Biochemist: The target is an AraC-type DNA-binding protein from Paraburkholderia, possibly just one domain of it. Its sequence is: MSFFGGTSNRKLSTMKFMSDLAQAASAANAAAMNASCVRTGGTRALNGLRTRAGVELAIAQIHASPASDLSVAALAARACLSMWRFTVIFKGLTGESPHRYVTRVRVGHAQHLLRQGVTPVDAAQASGFYDQSHLSRSMKASCGMSPKQFQQHHTGDTSALFSSLSSASYT

The starting design is a 77-residue minibinder: SKELEDALEEAGEELSRLLNRERGASSRFNEAADEEDGKEAKKAEKEVNELAIKFAPVFRKALRLMKMIEEEALASA

Predicted complex (target, then binder):
Amino acid sequence: MSFFGGTSNRKLSTMKFMSDLAQAASAANAAAMNASCVRTGGTRALNGLRTRAGVELAIAQIHASPASDLSVAALAARACLSMWRFTVIFKGLTGESPHRYVTRVRVGHAQHLLRQGVTPVDAAQASGFYDQSHLSRSMKASCGMSPKQFQQHHTGDTSALFSSLSSASYT
Amino acid sequence: SKELEDALEEAGEELSRLLNRERGASSRFNEAADEEDGKEAKKAEKEVNELAIKFAPVFRKALRLMKMIEEEALASA
């Protein structure tokens, strides 16, 4: 037995810490970019067509990468808008706030994974939810079921088959 | 070394605290946006920006400490 192998999970802790740092660094960078855009772009650098195009690109990113950093701060920074102005324009285009829209897309992605037998913990992580509790609250609001209830309702045949076909499957 | 690992742990705890505050401010922004309360939304946005500014120097310190620990590990190989 290695002299520290069995007692140390420092590599796993470090990877979680690095992931949290990467997310926080993205948020801090988005805030700095937003301030820079306002300063250099001036009050008239962004016209209605460019502003709309930036928000439309954010919508495309939400669908293309539901697990990425889709905080309002990050999306607004990419569009060179304040969070509030981004939100107003986004609601004008989609009918709902960015946060509600992202949550709806992420719930759909998580439901897809749950139907395939992915565990609730792994589905939350893969869909960009902070944790299983966050996914659970969002799913209850959306469809009235917890992730486990949803999976039991939709995966009886796939869950049993998946377990029998894979020795390392999630449960 | 133990000193570098302890310093990294302290920086990580401060980053976690700042991240939690940022998430709280972002949640208040999202609630204000849903209620169309522009005044509260802009107040929450200001807090998000202020927390990002506080986060940056601590994050850079953590990166330096991780690099130093990695260099110690390579030197001891």

What is the site like?

Structural biologist: It is mostly helical, with a few loop residues, and mixes nonpolar and charged side chains. All structures here are predicted, and every binding verdict is computed from them rather than measured.

Biochemist: Is Arg23Phe, in the binder's first helix, better, worse or a tie?

Structural biologist: Worse, by prediction. Neither the start nor the mutant docks reliably, so contacts cannot explain why. The start remains our baseline, the best design so far.

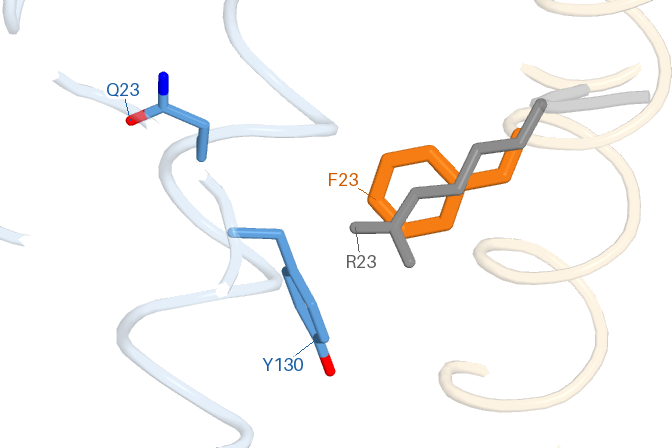
Arg23Phe, with the old side chain in gray, the new one in orange, and target Gln23 and Tyr130 in blue. The close-ups each come from a single predicted structure, whose polar contacts are dashed; some don't hold up in repeat predictions, and the text doesn't count them.

Biochemist: Does Phe29Tyr, in the same helix, improve binding?

Structural biologist: No, it is predicted to bind worse. The ring gains a hydroxyl, but without a trustworthy pose I cannot say what that meets.

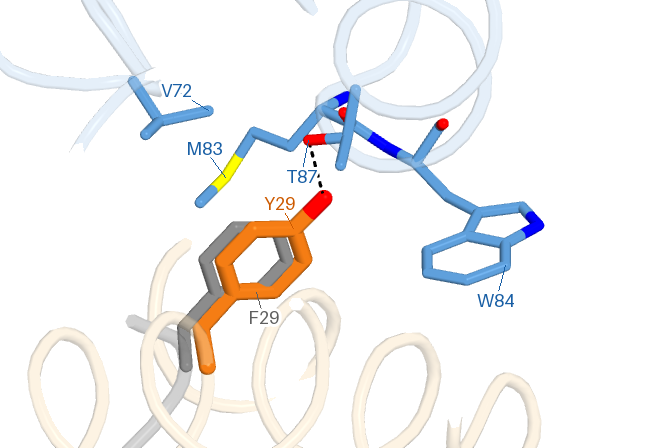
Phe29Tyr with target Val72, Met83, Trp84 and Thr87.

Biochemist: Would Arg23Ile help or hurt?

Structural biologist: It hurts predicted binding, again with no dependable pose. Two nonpolar replacements both fall short, suggesting that arginine's charge or hydrogen bonding matters.

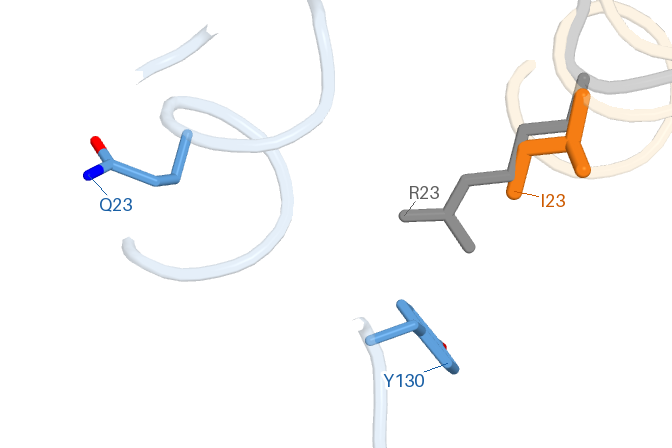
Arg23Ile with target Gln23 and Tyr130.

Biochemist: Does Glu36Asp, in the loop between the binder's helices, lose affinity?

Structural biologist: No, predicted affinity rises greatly, and this becomes the baseline. The binder now docks convincingly, with Asp36 forming a salt bridge to target Lys91. Aspartate is one methylene shorter and may position the same charge better, though there is no reliable glutamate pose for comparison.

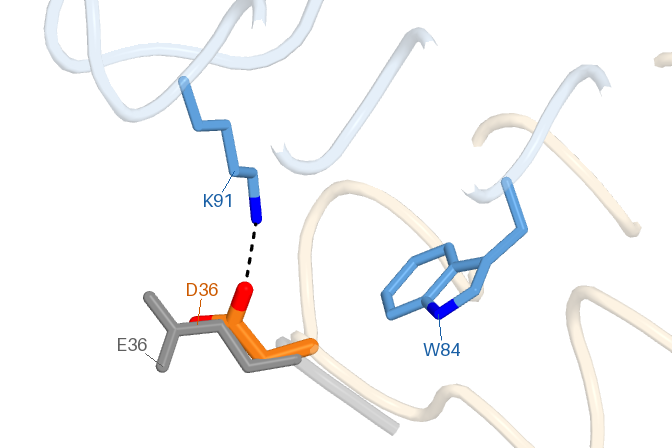
Glu36Asp with target Trp84 and Lys91.

Biochemist: How would you rate Phe29Gln against this baseline?

Structural biologist: Far worse, as modelled. Phe29 nestles against target Val72, Met83 and Trp84, whereas the mutant has no settled placement. A polar amide probably cannot replace a ring on that hydrophobic patch, and a dislike of polar groups could explain tyrosine too.

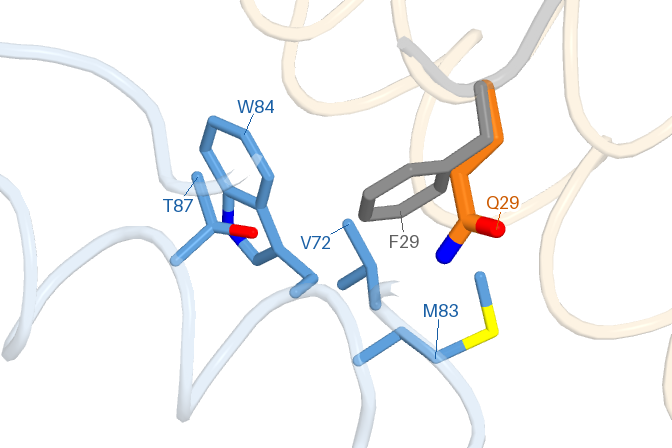
Phe29Gln laid onto the baseline pose, with target Val72, Met83 and Trp84.

Biochemist: Does Asp34His, late in the first helix, make it bind better?

Structural biologist: No, predicted binding falls sharply. Asp34 hydrogen-bonds to target Ser97 and lies against target Arg100, forming a salt bridge. With histidine the docking becomes uncertain, plausibly because the negative charge is gone.

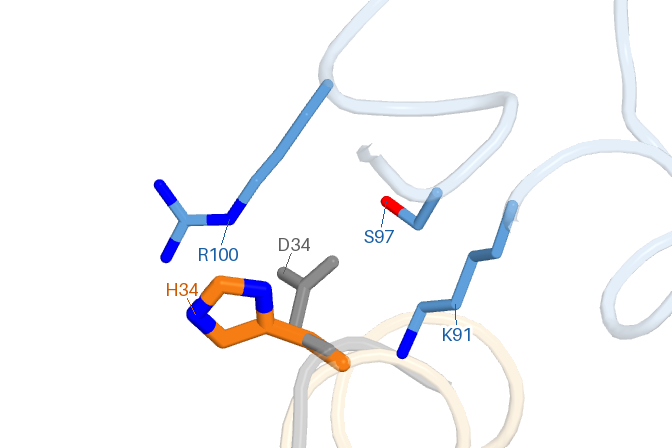
Asp34His overlaid on the baseline pose, with target Lys91, Ser97 and Arg100.

Biochemist: Would Gly38Tyr, early in the second helix, help or hurt?

Structural biologist: It is expected to hurt. Gly38 only grazes target Trp84, while tyrosine rests against it. Elsewhere, binder Met66 loses contact with target Phe3. The bulky ring may shift the binder, but the contacts don't establish the cause.

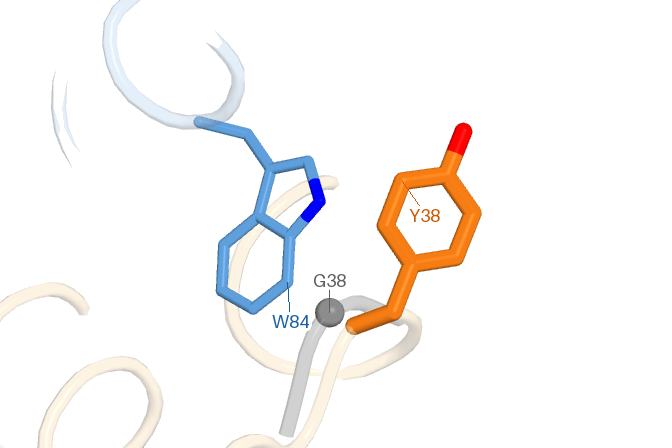
Gly38Tyr with target Trp84.

Biochemist: Does Leu19Glu, in the first helix, cost affinity?

Structural biologist: Yes, the predicted loss is large. Leu19 sits against target Asp20 and Gln23, and the mutant has no credible pose. Glutamate would bring a negative charge beside that aspartate, so repulsion is a likely reason.

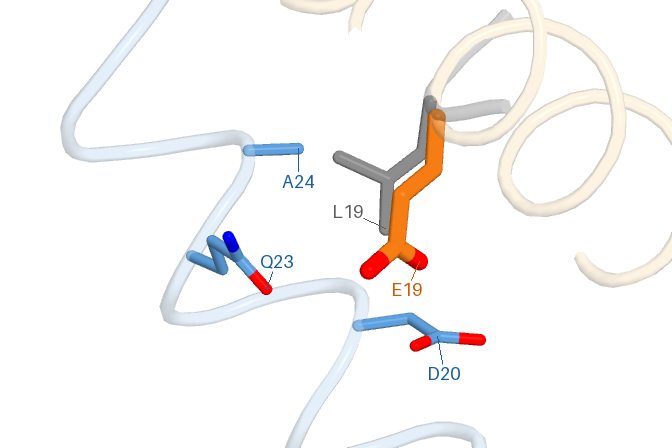
Leu19Glu laid onto the baseline pose, with target Asp20, Gln23 and Ala24.

Biochemist: Better, worse or a tie for Lys67Phe, in the second helix?

Structural biologist: Worse, as computed. Neither side chain touches the target consistently, yet binder Leu19 leaves target Asp20, binder Arg23 loses its hydrogen bond to target Gln23, and binder Met66 leaves target Phe3. The effect looks indirect.

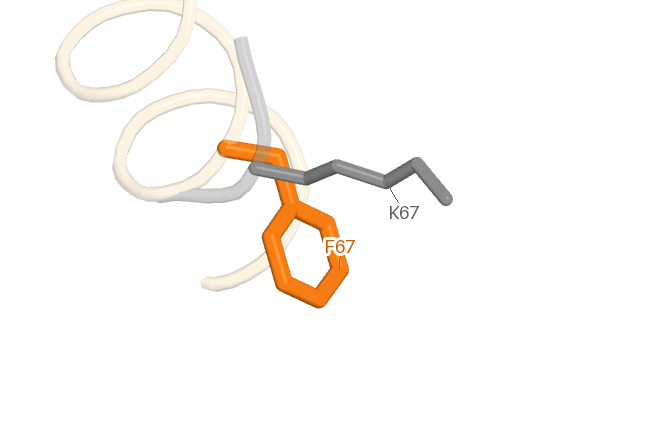
Lys67Phe, with no target residue near enough to draw.

Biochemist: Does Glu45Lys, also in the second helix, strengthen binding?

Structural biologist: No, modelled binding is far weaker. Glu45 fits against target Ser82 and Met83 and hydrogen-bonds to the backbone of target Met83 and Trp84. A carboxylate can accept hydrogen bonds from backbone amides and lysine cannot, which may be why the mutant finds no clear pose.

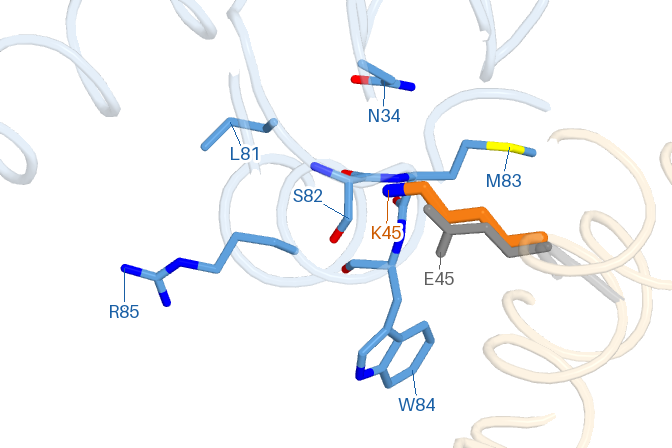
Glu45Lys overlaid on the baseline pose, with target Ser82, Met83, Trp84 and Arg85.

Biochemist: Would Asn30Tyr, in the first helix, help or hurt the interaction?

Structural biologist: It hurts badly in the prediction. Asn30 leans on target His99, and with tyrosine the binder cannot be placed reliably. The ring may be too large for that space.

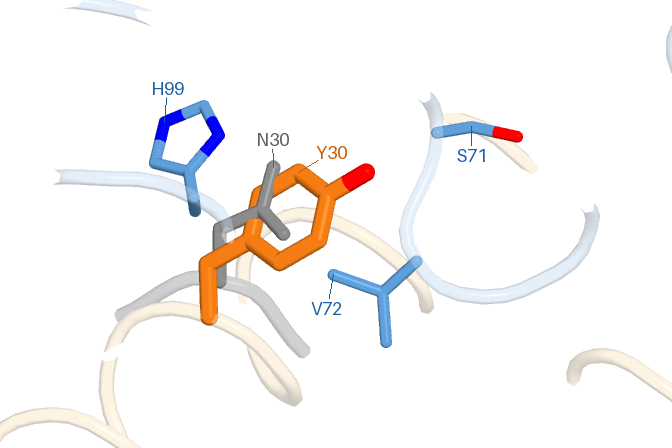
Asn30Tyr with target Ser71, Val72 and His99.

Biochemist: Does Glu5Ser, near the binder's N-terminus, lose affinity?

Structural biologist: No, predicted affinity is about the same, and the baseline stays. Neither residue keeps a contact with the target. Binder Met66 again parts from target Phe3, so that contact alone seems to matter little.

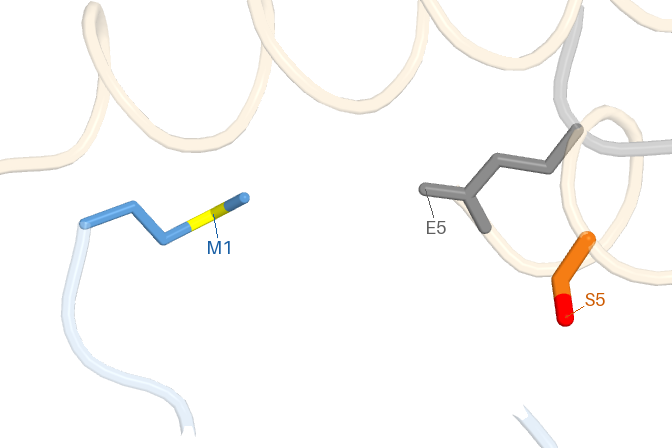
Glu5Ser with target Met1.

Biochemist: Which label fits Arg23Glu: better, worse or tie?

Structural biologist: Worse, by a wide computed margin. Binder Arg23 hydrogen-bonds to target Gln23, while the mutant's docking is unresolved. Like phenylalanine and isoleucine, glutamate lacks arginine's hydrogen-bond donors and positive charge, which could explain all three results. Target Asp20 may also repel it.

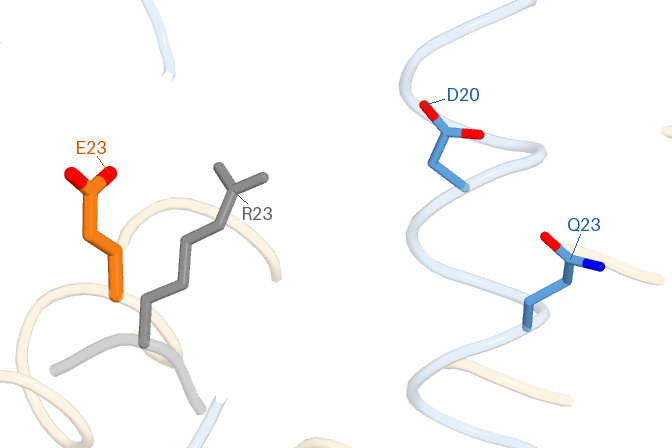
Arg23Glu with target Asp20 and Gln23.

Biochemist: Does Phe59Tyr, in the second helix, improve binding?

Structural biologist: Yes, predicted binding goes up, and the mutation joins Glu36Asp in the baseline. Phe59 contacts target Leu21 and Ala25; tyrosine keeps both and adds Ala24. It seems to cover this nonpolar helix face more fully, with no evident hydrogen bond from its hydroxyl to the target. Binder Met66 loses target Phe3 here too.

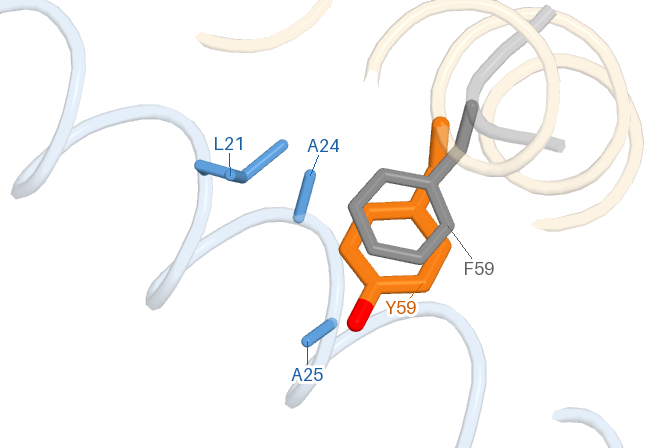
Phe59Tyr with target Leu21, Ala24 and Ala25.

Biochemist: Would Phe29Gly help or hurt?

Structural biologist: It is predicted to hurt severely. The ring that meets target Val72, Met83 and Trp84 is gone, and no dependable pose remains. Glycine probably leaves that patch uncovered and may also loosen the binder's helix.

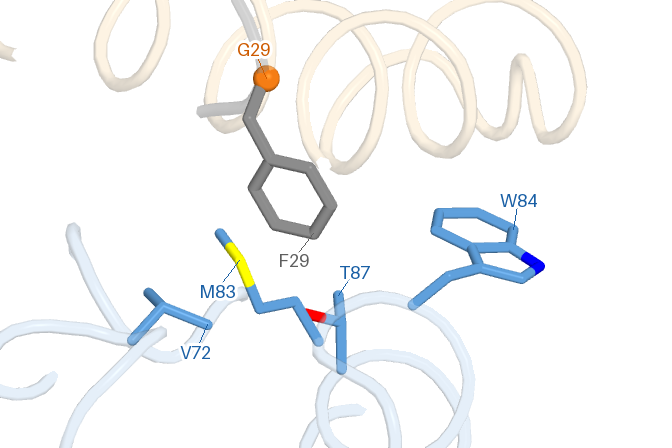
Phe29Gly laid onto the baseline pose, with target Val72, Met83 and Trp84.

Biochemist: Is affinity lost with Ala33Glu, late in the first helix?

Structural biologist: Yes, computed affinity drops steeply. Ala33 hydrogen-bonds through its backbone to target Lys91, and the mutant no longer docks convincingly. Glutamate has the same backbone and might even attract lysine, so I suspect its side chain lacks room.

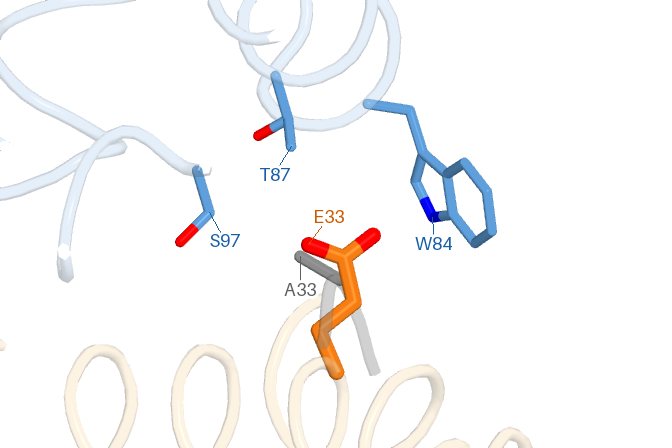
Ala33Glu with target Trp84, Thr87 and Ser97.

Biochemist: How does Phe55Ile, in the second helix, rank?

Structural biologist: Better, by prediction, so it enters the baseline. Both side chains contact target Ala24 and Ala27, but now binder Ala52 also reaches target Ala27, and binder Ala56 reaches target Ala28. The smaller residue probably lets the helix settle closer to this alanine-rich surface.

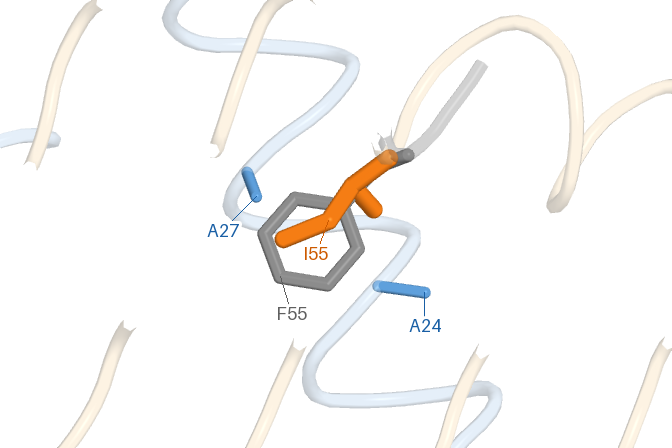
Phe55Ile with target Ala24 and Ala27.

Biochemist: Does Leu19Phe make it bind better?

Structural biologist: No, it is expected to bind worse, and leucine stays. Phenylalanine keeps the contact with target Gln23 but trades target Asp20 for Ala24. Together with the glutamate result, this suggests that both nonpolar character and shape matter here.

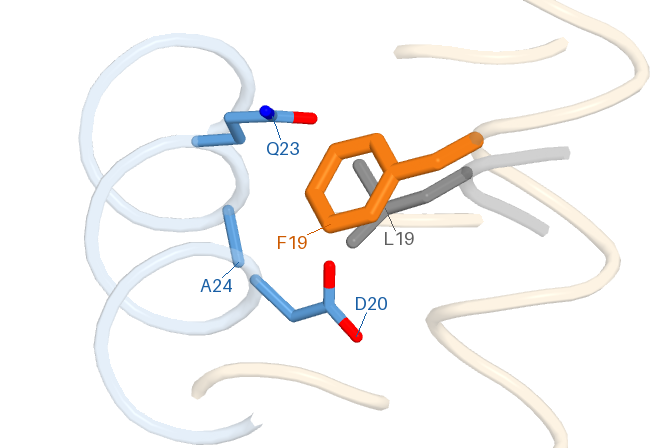
Leu19Phe with target Asp20, Gln23 and Ala24.

Biochemist: Which design comes out best overall?

Structural biologist: The one carrying Glu36Asp, Phe59Tyr and Phe55Ile. It has a confidently modelled interface and is predicted to bind far better than the start. Its sequence is: SKELEDALEEAGEELSRLLNRERGASSRFNEAADEDDGKEAKKAEKEVNELAIKIAPVYRKALRLMKMIEEEALASA

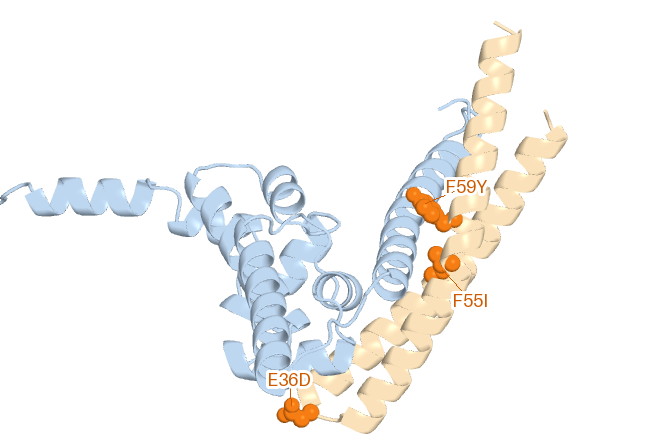
The whole final complex, with the target in pale blue, the binder in pale orange, and side chains that differ from the start as orange spheres.

Biochemist: So what does this target want from a binder?

Structural biologist: Around the binder's turn, the predictions favor well-placed acids: Asp34 for target Ser97 and Arg100, Asp36 rather than glutamate for target Lys91, and Glu45 for the backbone of target Met83 and Trp84. Nearby, they favor binder Phe29 on the patch of target Val72, Met83 and Trp84, and compact residues at binder positions 30, 33 and 38.

Along the target's alanine-rich helix, they favor binder Ile55 and Tyr59 for close packing, Leu19 as a medium-sized nonpolar contact, and Arg23 for its hydrogen bond to target Gln23.

They disfavor removing or reversing the charges at binder positions 23, 34 and 45, adding acids at 19 or 33, and making 29 more polar or stripping its ring. New aromatic rings at 19, 30, 38 and 67 also lower predicted binding, even where the ring makes a fresh contact.